User: The target is an expansin from the PACMAD clade of grasses, and the binder is a 64-residue minibinder.

Target: MSSASADVVATSAPPPPSSAPAPPIGWLRAHATFYGGADASGTMGGACGYGNLYAQGYGSRTAALSTVLFNDGASCGQCYKIACDRKLEPTWCKPGVTVTVTATNFCPPNLELPDGGWCNSQRPHFDMAQPSWEKIGIASRGIIPVIYQRVPCVRRGGVRFMINGHDYFNLVLVTNVGGAGSIKSMDVKSSDSADWMPMARNWGANFHSMAYLSGKMLSFRVTITDGQTLVFTNVVPAGWTFGMTFASNLQFKSSP

Starting design: MREAFMRLFAKLLKLLEEQRDREDSELFDELKELLAREFRDYMQEEARKNYRGFDPGEFFRGFR

Structure prediction before any mutation:
């Protein structure tokens, strides 16, 4: 049994007081820092598995989420409208602006700090790509209180599927997802079967199947977290190889 | 350690699949799930360790 946890709060800004005015209806409280540099080049990759965010079409309007927001990767791809909370921070908040970001990464606790820092396991926190943070906050501060709400993701073009892995271990990453932005469940069907096979969540936003699917024409049935379902019939042509990405002509609506 | 893990994973996956036609059992299903879970845990921890600049492509080269 270790000693009592070191519950030293993050020292650079006070937590919101318990008596603070309630946020507007539909908004929740968090804090926001930034990372990745002024051009967001340090945000590439990330725990959702998307890789190069510009190549995927996500750009620099992205954020890494703390533990309670990341939900072990289930939140990957969903979109948040964020505003600086001027009631708590009248000096360092830019007035009248919001920014919408996509969840692309995990912001882990900092174990070198006694309480784990801003991204500790209890705090709702956004570590935003620096250009996105700077739309709502004044950079010399480094940390701002925010309010946020989930919003539909706006995407151009159809949902895309990237397949990595090895024979009998198929990792499928669904990208460019509108609507809720994040995936609730997914099924795969090969052209040589009538049966849909459920896939399971693996790391980040990847789902896996242990079936033999290599080179077969594939369909996916995808349900996103707002309940919408689409069937992507034969979106993967016969003869595919691992590492390929396939674009569909279908996209989720902004709301069910 | 990345290369070693991926080589072991690929070998285990191949061995498991070479045996599946000989026995269609609940054990094979359980072993498949364990293997997939170990992969998930490994990649999640690697992504956590490499908070900035994590490149999953570096790991997939280990399957070749």
């Amino acid at each position: 049994m270790s000693s009592a946890s070191a519950d030293v709060v993050a020292t650079s800004a006070p937590p919101p007081p318990s008596s603070a005015p309630a946020p507007p209806i539909g908004w929740l409280r968090a804090h926001a820092t930034f990372y990745g540099g002024a051009d967001a080049s340090g945000t590439m990759g990330g725990a959702c598995g998307y890789g190069n965010l510009y190549a995927q079409g996500y750009g620099s309007r992205t954020a890494a989420l703390s533990t309670v927001l990341f939900n072990d990767g289930a939140s990957c791809g969903q979109c948040y409208k964020i505003a600086c909370d001027r009631k708590l921070e009248p000096t360092w908040c830019k007035p009248g602006v919001t920014v919408t970001v996509t969840a692309t990464n995990f912001c882990p606790p900092n174990l070198e700090l006694p309480d784990g820092g801003w991204c500790n396991s209890q705090r709702p926190h956004f570590d935003m790509a620096q250009p996105s943070w700077e739309k709502i906050g004044i950079a010399s501060r480094g940390i701002i209180p925010v309010i946020y709400q989930r919003v539909p993701c706006v995407r151009r073009g159809g949902v895309r599927f990237m397949i990595n892995g090895h024979d009998y271990f198929n990792l499928v990453l669904v990208t460019n997802v509108g609507g809720a932005g994040s995936i609730k469940s997914m099924d795969v069907k090969s052209s040589d079967s009538a049966d849909w096979m459920p896939m399971a969540r693996n790391w980040g936003a990847n789902f896996h199947s242990m079936a033999y699917l290599s080179g077969k024409m594939l369909s996916f049935r995808v349900t996103i977290t707002d309940g919408q379902t689409l069937v992507f019939t034969n979106v993967v042509p016969a003869g595919w190889t691992f590492g390929m990405t396939f674009a569909s002509n279908l996209q989720f609506k902004s709301s069910p | 350690m990345r290369e070693a893990f991926m080589r072991l994973f690929a070998k285990l996956l191949k061995l498991l699949e070479e045996q599946r036609d000989r026995e269609d059992s609940e054990l094979f299903d359980e072993l498949k799930e364990l293997l997939a879970r170990e992969f998930r845990d490994y990649m999640q921890e690697e992504a956590r360790k490499n908070y900035r600049g994590f490149d999953p492509g570096e790991f997939f080269r280990g399957f070749r």

How does it sit?

Reply: The binder's first helix lies against target His166, Tyr168 and Phe169, and its second crosses Leu171, Asn202 and Trp203. A loop follows, placing binder Tyr51 near target Tyr35, Pro108 and Asp127. All structures and binding effects here come from computation, not experiment. Each step is compared with the template, the best design so far.

User: What do F9H and F63L do?

Reply: They are expected to enhance affinity, and the pair becomes the template. In the first helix, His9 keeps the phenylalanine's contact with target Phe169 and adds a hydrogen bond to His166. Near the binder's end, Leu63 gives up contact with target Gly165 and His166. A ring that can also hydrogen-bond plausibly helps, though the pose shifts and neither substitution is tested alone.

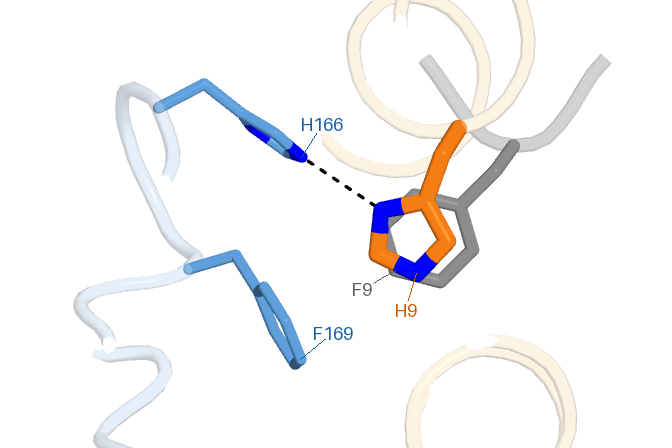
F9H beside target His166 and Phe169, with the old side chain gray, the new one orange and target residues blue. Dashes in these pictures mark polar contacts in a single prediction; the text goes by what most predictions agree on, which may be fewer bonds.

User: What about E38M, F39Y and R48A in the second helix?

Reply: This step scores below the template. Position 38 stays off the target, Tyr39 adds target Asn202 to its neighbors, and Ala48 trades Pro108 for Phe106. Binder His9 and Leu13 lose target Phe169, so a displaced first helix may be the cost.

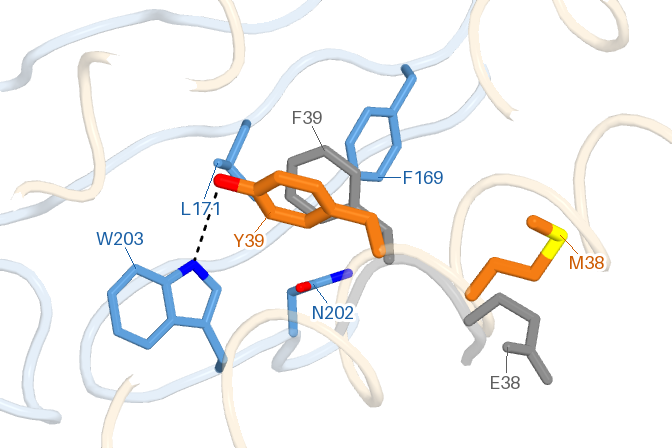
F39Y and E38M, with target Phe169, Leu171, Asn202 and Trp203.

User: And E33Y with Y51F?

Reply: Predicted binding weakens sharply. Tyr33, in the second helix, finds no lasting partner. In the loop, Tyr51 rested against target Tyr35, Cys107 and Pro108 and hydrogen-bonded to Asp127, whereas Phe51 only grazes other residues. The missing hydroxyl probably held the ring in place.

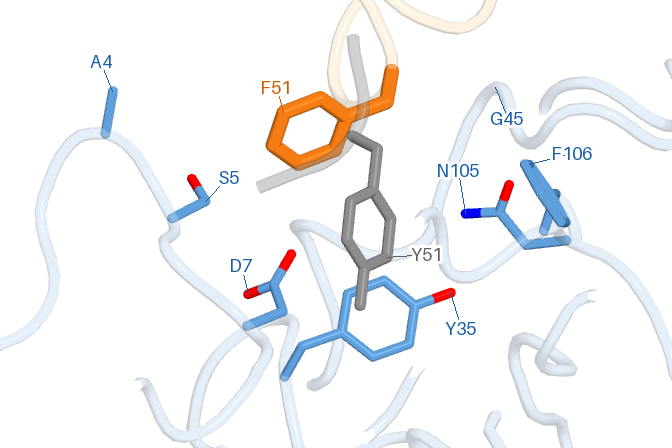
Y51F, with target residues including Tyr35, Asn105 and Phe106.

User: How do P56I and R64Y fare?

Reply: Expected affinity is about unchanged, so the template stays. Neither original loop residue has a steady partner. Ile56 reaches target Val8 and Val9 with no evident benefit, while Tyr64 remains free.

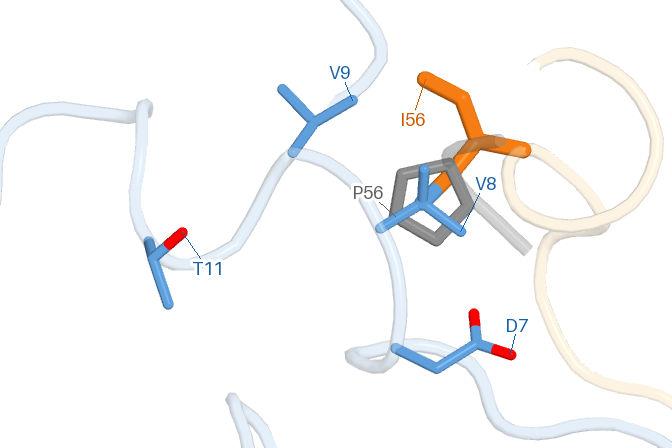
P56I near target Val8 and Val9.

User: What happens with E17W and M43Y?

Reply: The design scores far below the template. Trp17, in the first helix, keeps target Tyr168 and adds Ala211 and Tyr212. Tyr43, in the second, keeps Trp203 and adds Leu171. However, binder Leu13 loses target His166 and binder Phe39 loses Trp203, suggesting that the larger rings unseat their neighbors.

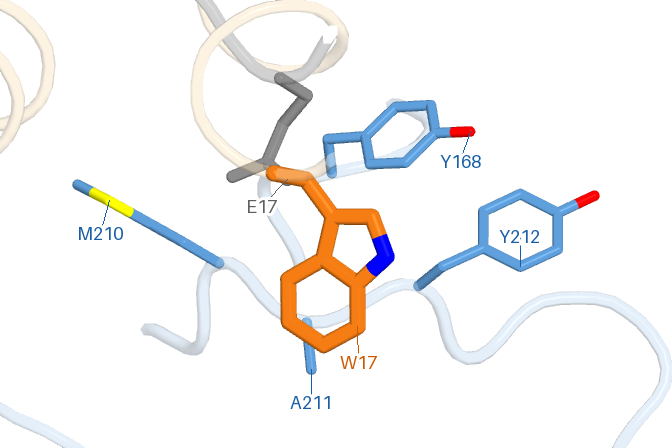
E17W with target Tyr168, Met210, Ala211 and Tyr212.

User: Suppose we make N50L, F59G and F60G?

Reply: Predicted binding holds level, and the template is kept. At the end of the second helix, Leu50 replaces hydrogen bonds to the backbone of target Met44 and Gly45 with simple contact at Gly45. The loop glycines forfeit Phe59's contact with target Phe34 and Ala139 and Phe60's brush with Ser140. These interactions look dispensable, although binder Leu63 may compensate by reaching target Trp118 and Ile143.

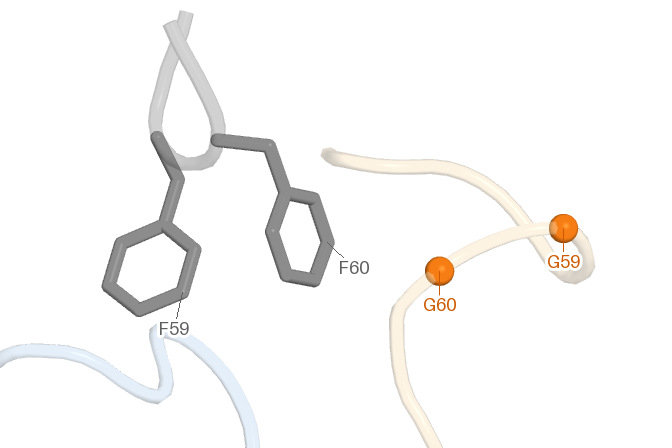
F59G and F60G, with the old binder laid onto the new pose and no target residue close enough to draw.

User: How about F39Y, F60G and G62R?

Reply: They score about level with the template and are not kept. Tyr39 touches target Phe169, Leu171 and Trp203 just as phenylalanine does, so the hydroxyl seems tolerated. Loop residues Gly60 and Arg62 make no lasting contact.

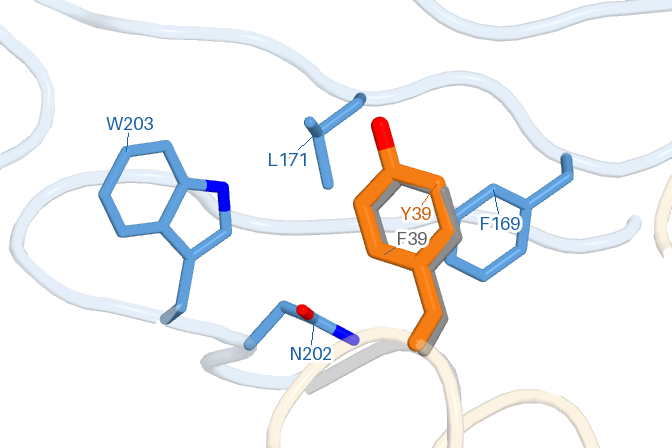
F39Y among target Phe169, Leu171, Asn202 and Trp203.

User: What comes of R40Q and A47F?

Reply: These second-helix substitutions are expected to reduce affinity greatly. Gln40 preserves arginine's contacts with target Asn202 and Trp203, including the backbone hydrogen bond, but lacks its charge. Binder Ala47 touched only the target's own Ala47, while Phe47 also presses against Gly45, Gly46 and Trp203. The pose shifts and binder Asn50 loses its hydrogen bonds, which suggests crowding.

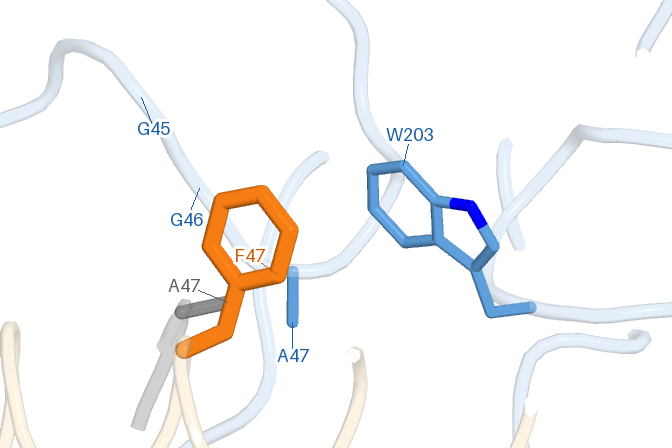
A47F against target Gly45, Gly46, Ala47 and Trp203.

User: And Y51T with R52Q in the loop?

Reply: That pair is predicted to weaken binding substantially. Thr51 keeps target Pro108 and forms a backbone hydrogen bond with Asn105, but loses Tyr35, Cys107 and Asp127. Position 52 only skims the target in either form. Threonine's hydroxyl probably cannot stand in for one carried at the tip of a ring.

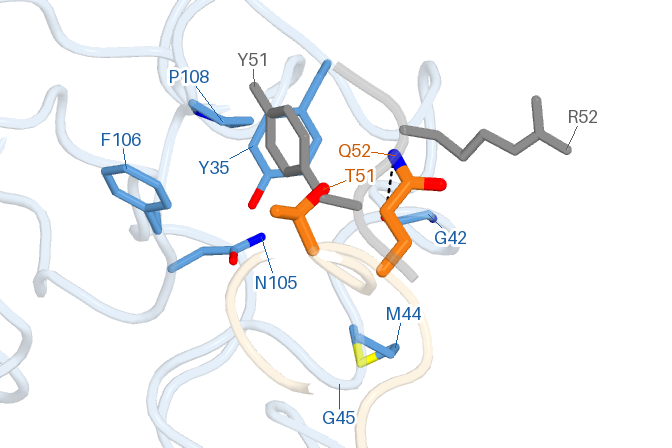
Y51T and R52Q, with target residues including Tyr35, Asn105 and Pro108.

User: What do R48I and F54V do?

Reply: They leave expected affinity much the same and are not adopted. Ile48, in the second helix, retains target Pro108 and adds Phe106. In the loop, Val54 gives up the ring's contact with target Thr33 and Gly142, but binder Pro56 picks up Thr33. Gains and losses may cancel.

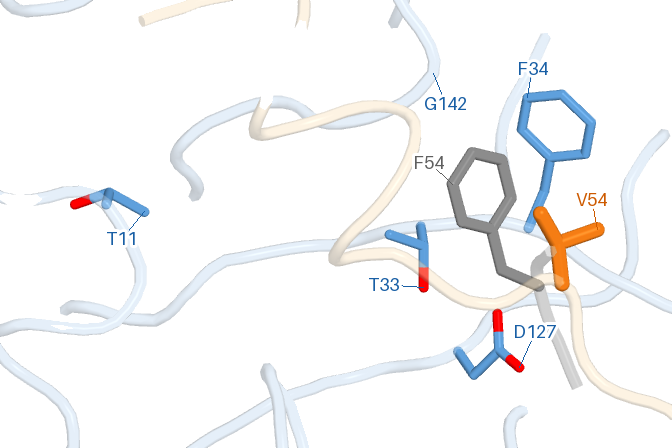
F54V, with target residues including Thr33, Phe34, Asp127 and Gly142.

User: How do L13H and G53H compare?

Reply: They score below the template. His13, in the first helix, keeps target His166 and Phe169 and adds Met210, while His53 loses the loop glycine's light touch on Tyr35 and Asp127. A polar ring may suit the largely hydrophobic patch less than leucine, or the loop may need glycine's flexibility.

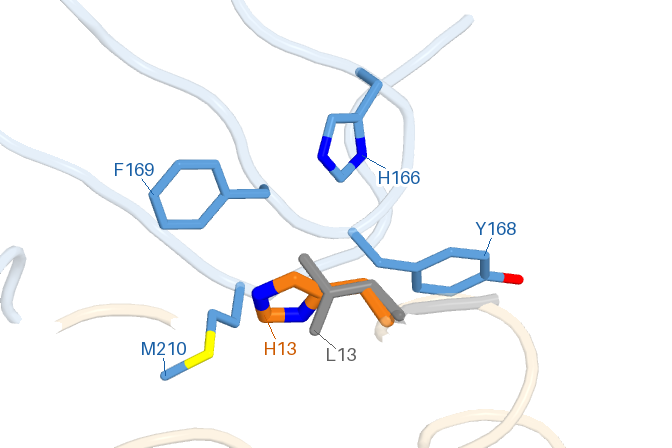
L13H with target His166, Tyr168, Phe169 and Met210.

User: What about F39Y, D55G and F59G?

Reply: No real change in binding is predicted, so the template stands. Tyr39 again matches phenylalanine's contacts, loop position 55 stays off the target, and Gly59 loses target Phe34 and Ala139 at little apparent cost.

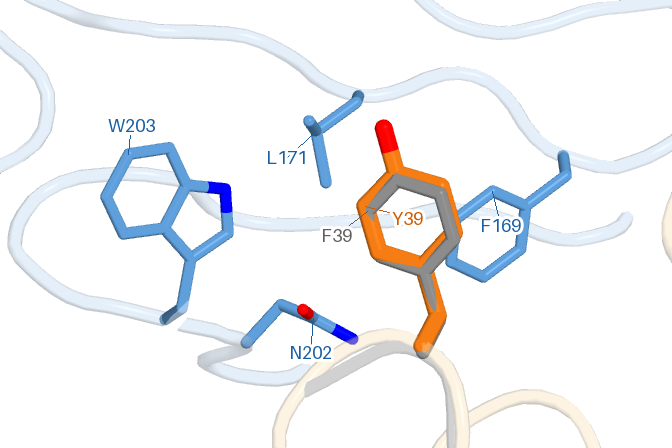
F39Y beside target Phe169, Leu171, Asn202 and Trp203.

User: And H9D with A47Y?

Reply: A large reduction in affinity is expected. Asp9 loses both the hydrogen bond to target His166 and the contact with Phe169, and other first-helix contacts go too. Tyr47 meets target Gly45, Gly46 and Trp203, as Phe47 did. Either a charge at 9 or bulk at 47 could be responsible.

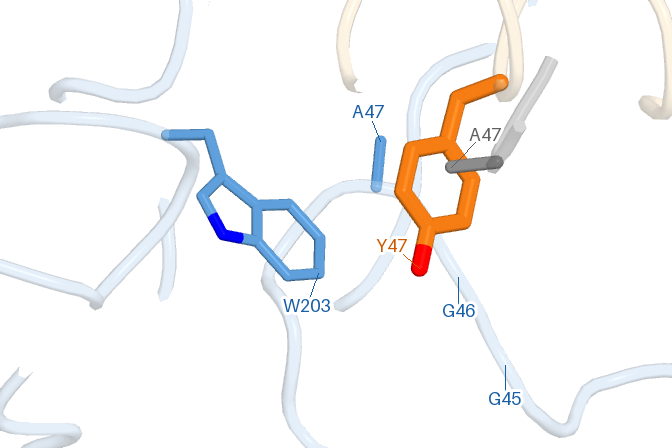
A47Y against target Gly45, Gly46, Ala47 and Trp203.

User: What happens with L13V, F39L and F60G?

Reply: Together they are predicted to strengthen binding, and they form the new template. Val13 keeps target His166 and exchanges Phe169 for Tyr168 and Met210. Leu39 holds target Phe169 and Leu171 but releases Trp203. Gly60 gains a backbone hydrogen bond to target Trp118, which binder Phe54 now also reaches, along with Cys107. Smaller hydrophobic side chains may let the helices settle better. F60G appeared earlier without a gain, so it is unlikely to be the whole explanation.

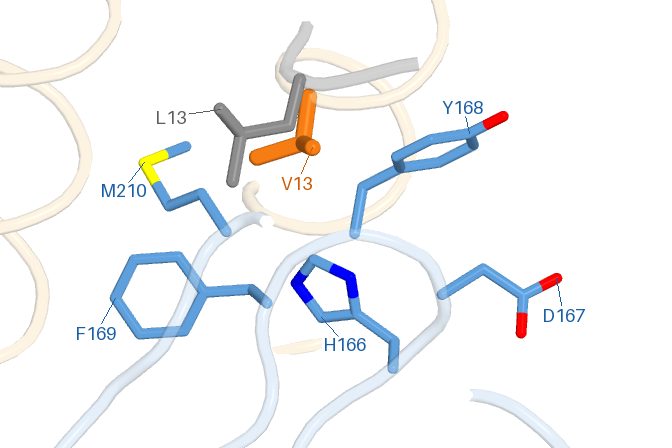
L13V with target His166, Asp167, Tyr168, Phe169 and Met210.

User: How do A36F, F54K and D55I fare?

Reply: The result scores far below the new template. In the second helix, Phe36 still touches target Asn202 and His208, but loses alanine's contact with Phe169 and its backbone hydrogen bond to Asn202. In the loop, Lys54 abandons target Thr33, Cys107, Trp118 and Asp127, while position 55 stays marginal. The ring may prop the helix away, and lysine probably suits that loop site poorly.

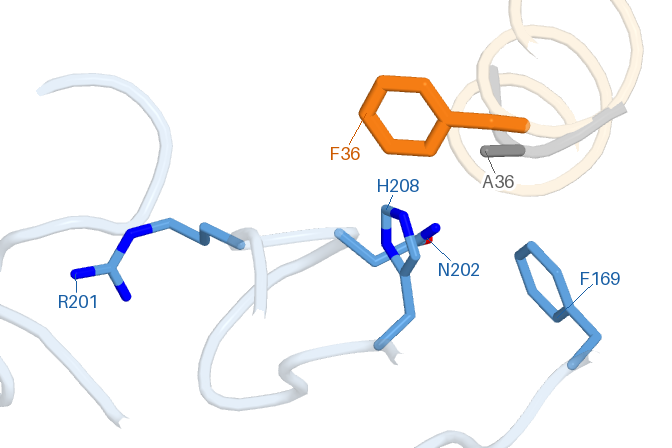
A36F with target Phe169, Arg201, Asn202 and His208.

User: Which design comes out best overall?

Reply: The one carrying F9H, L13V, F39L, F60G and F63L. It scores far above the start, and its interface is predicted with confidence.

Final design: MREAFMRLHAKLVKLLEEQRDREDSELFDELKELLARELRDYMQEEARKNYRGFDPGEFGRGLR

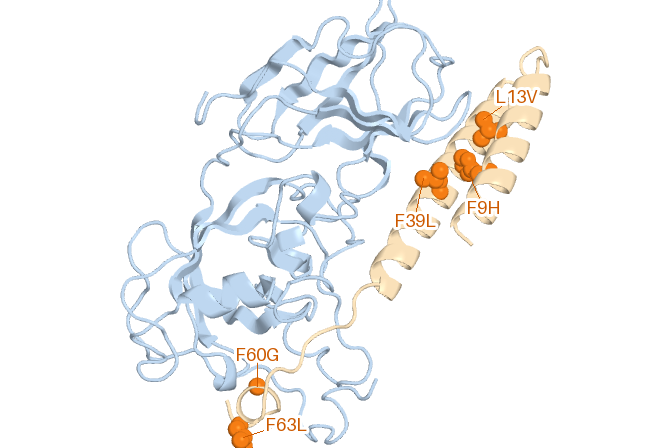
The whole final complex, with the target pale blue, the binder pale orange and side chains that differ from the start as orange spheres.

User: So what does this target want from a binder?

Reply: Every step changes several residues, so these preferences are inferred. In the first helix, the predictions favor histidine at 9 to hydrogen-bond with target His166, and a compact hydrophobic residue at 13. In the second, they favor alanine at 36 and 47, leucine at 39 against target Phe169 and Leu171, and keeping Arg40 and Met43 on target Trp203.

In the loop, they favor tyrosine at 51, whose ring and hydroxyl together span target Tyr35, Pro108 and Asp127. A hydrophobic residue at 54 and glycine at 60 suit the final pose beside target Trp118, while positions 55, 62 and 64 seem to matter little.

The predictions argue against replacing Tyr51, placing charges at 9 or 54, and introducing large rings at 17, 36, 43 or 47. Such rings often touch more of the target, yet the designs carrying them score far lower.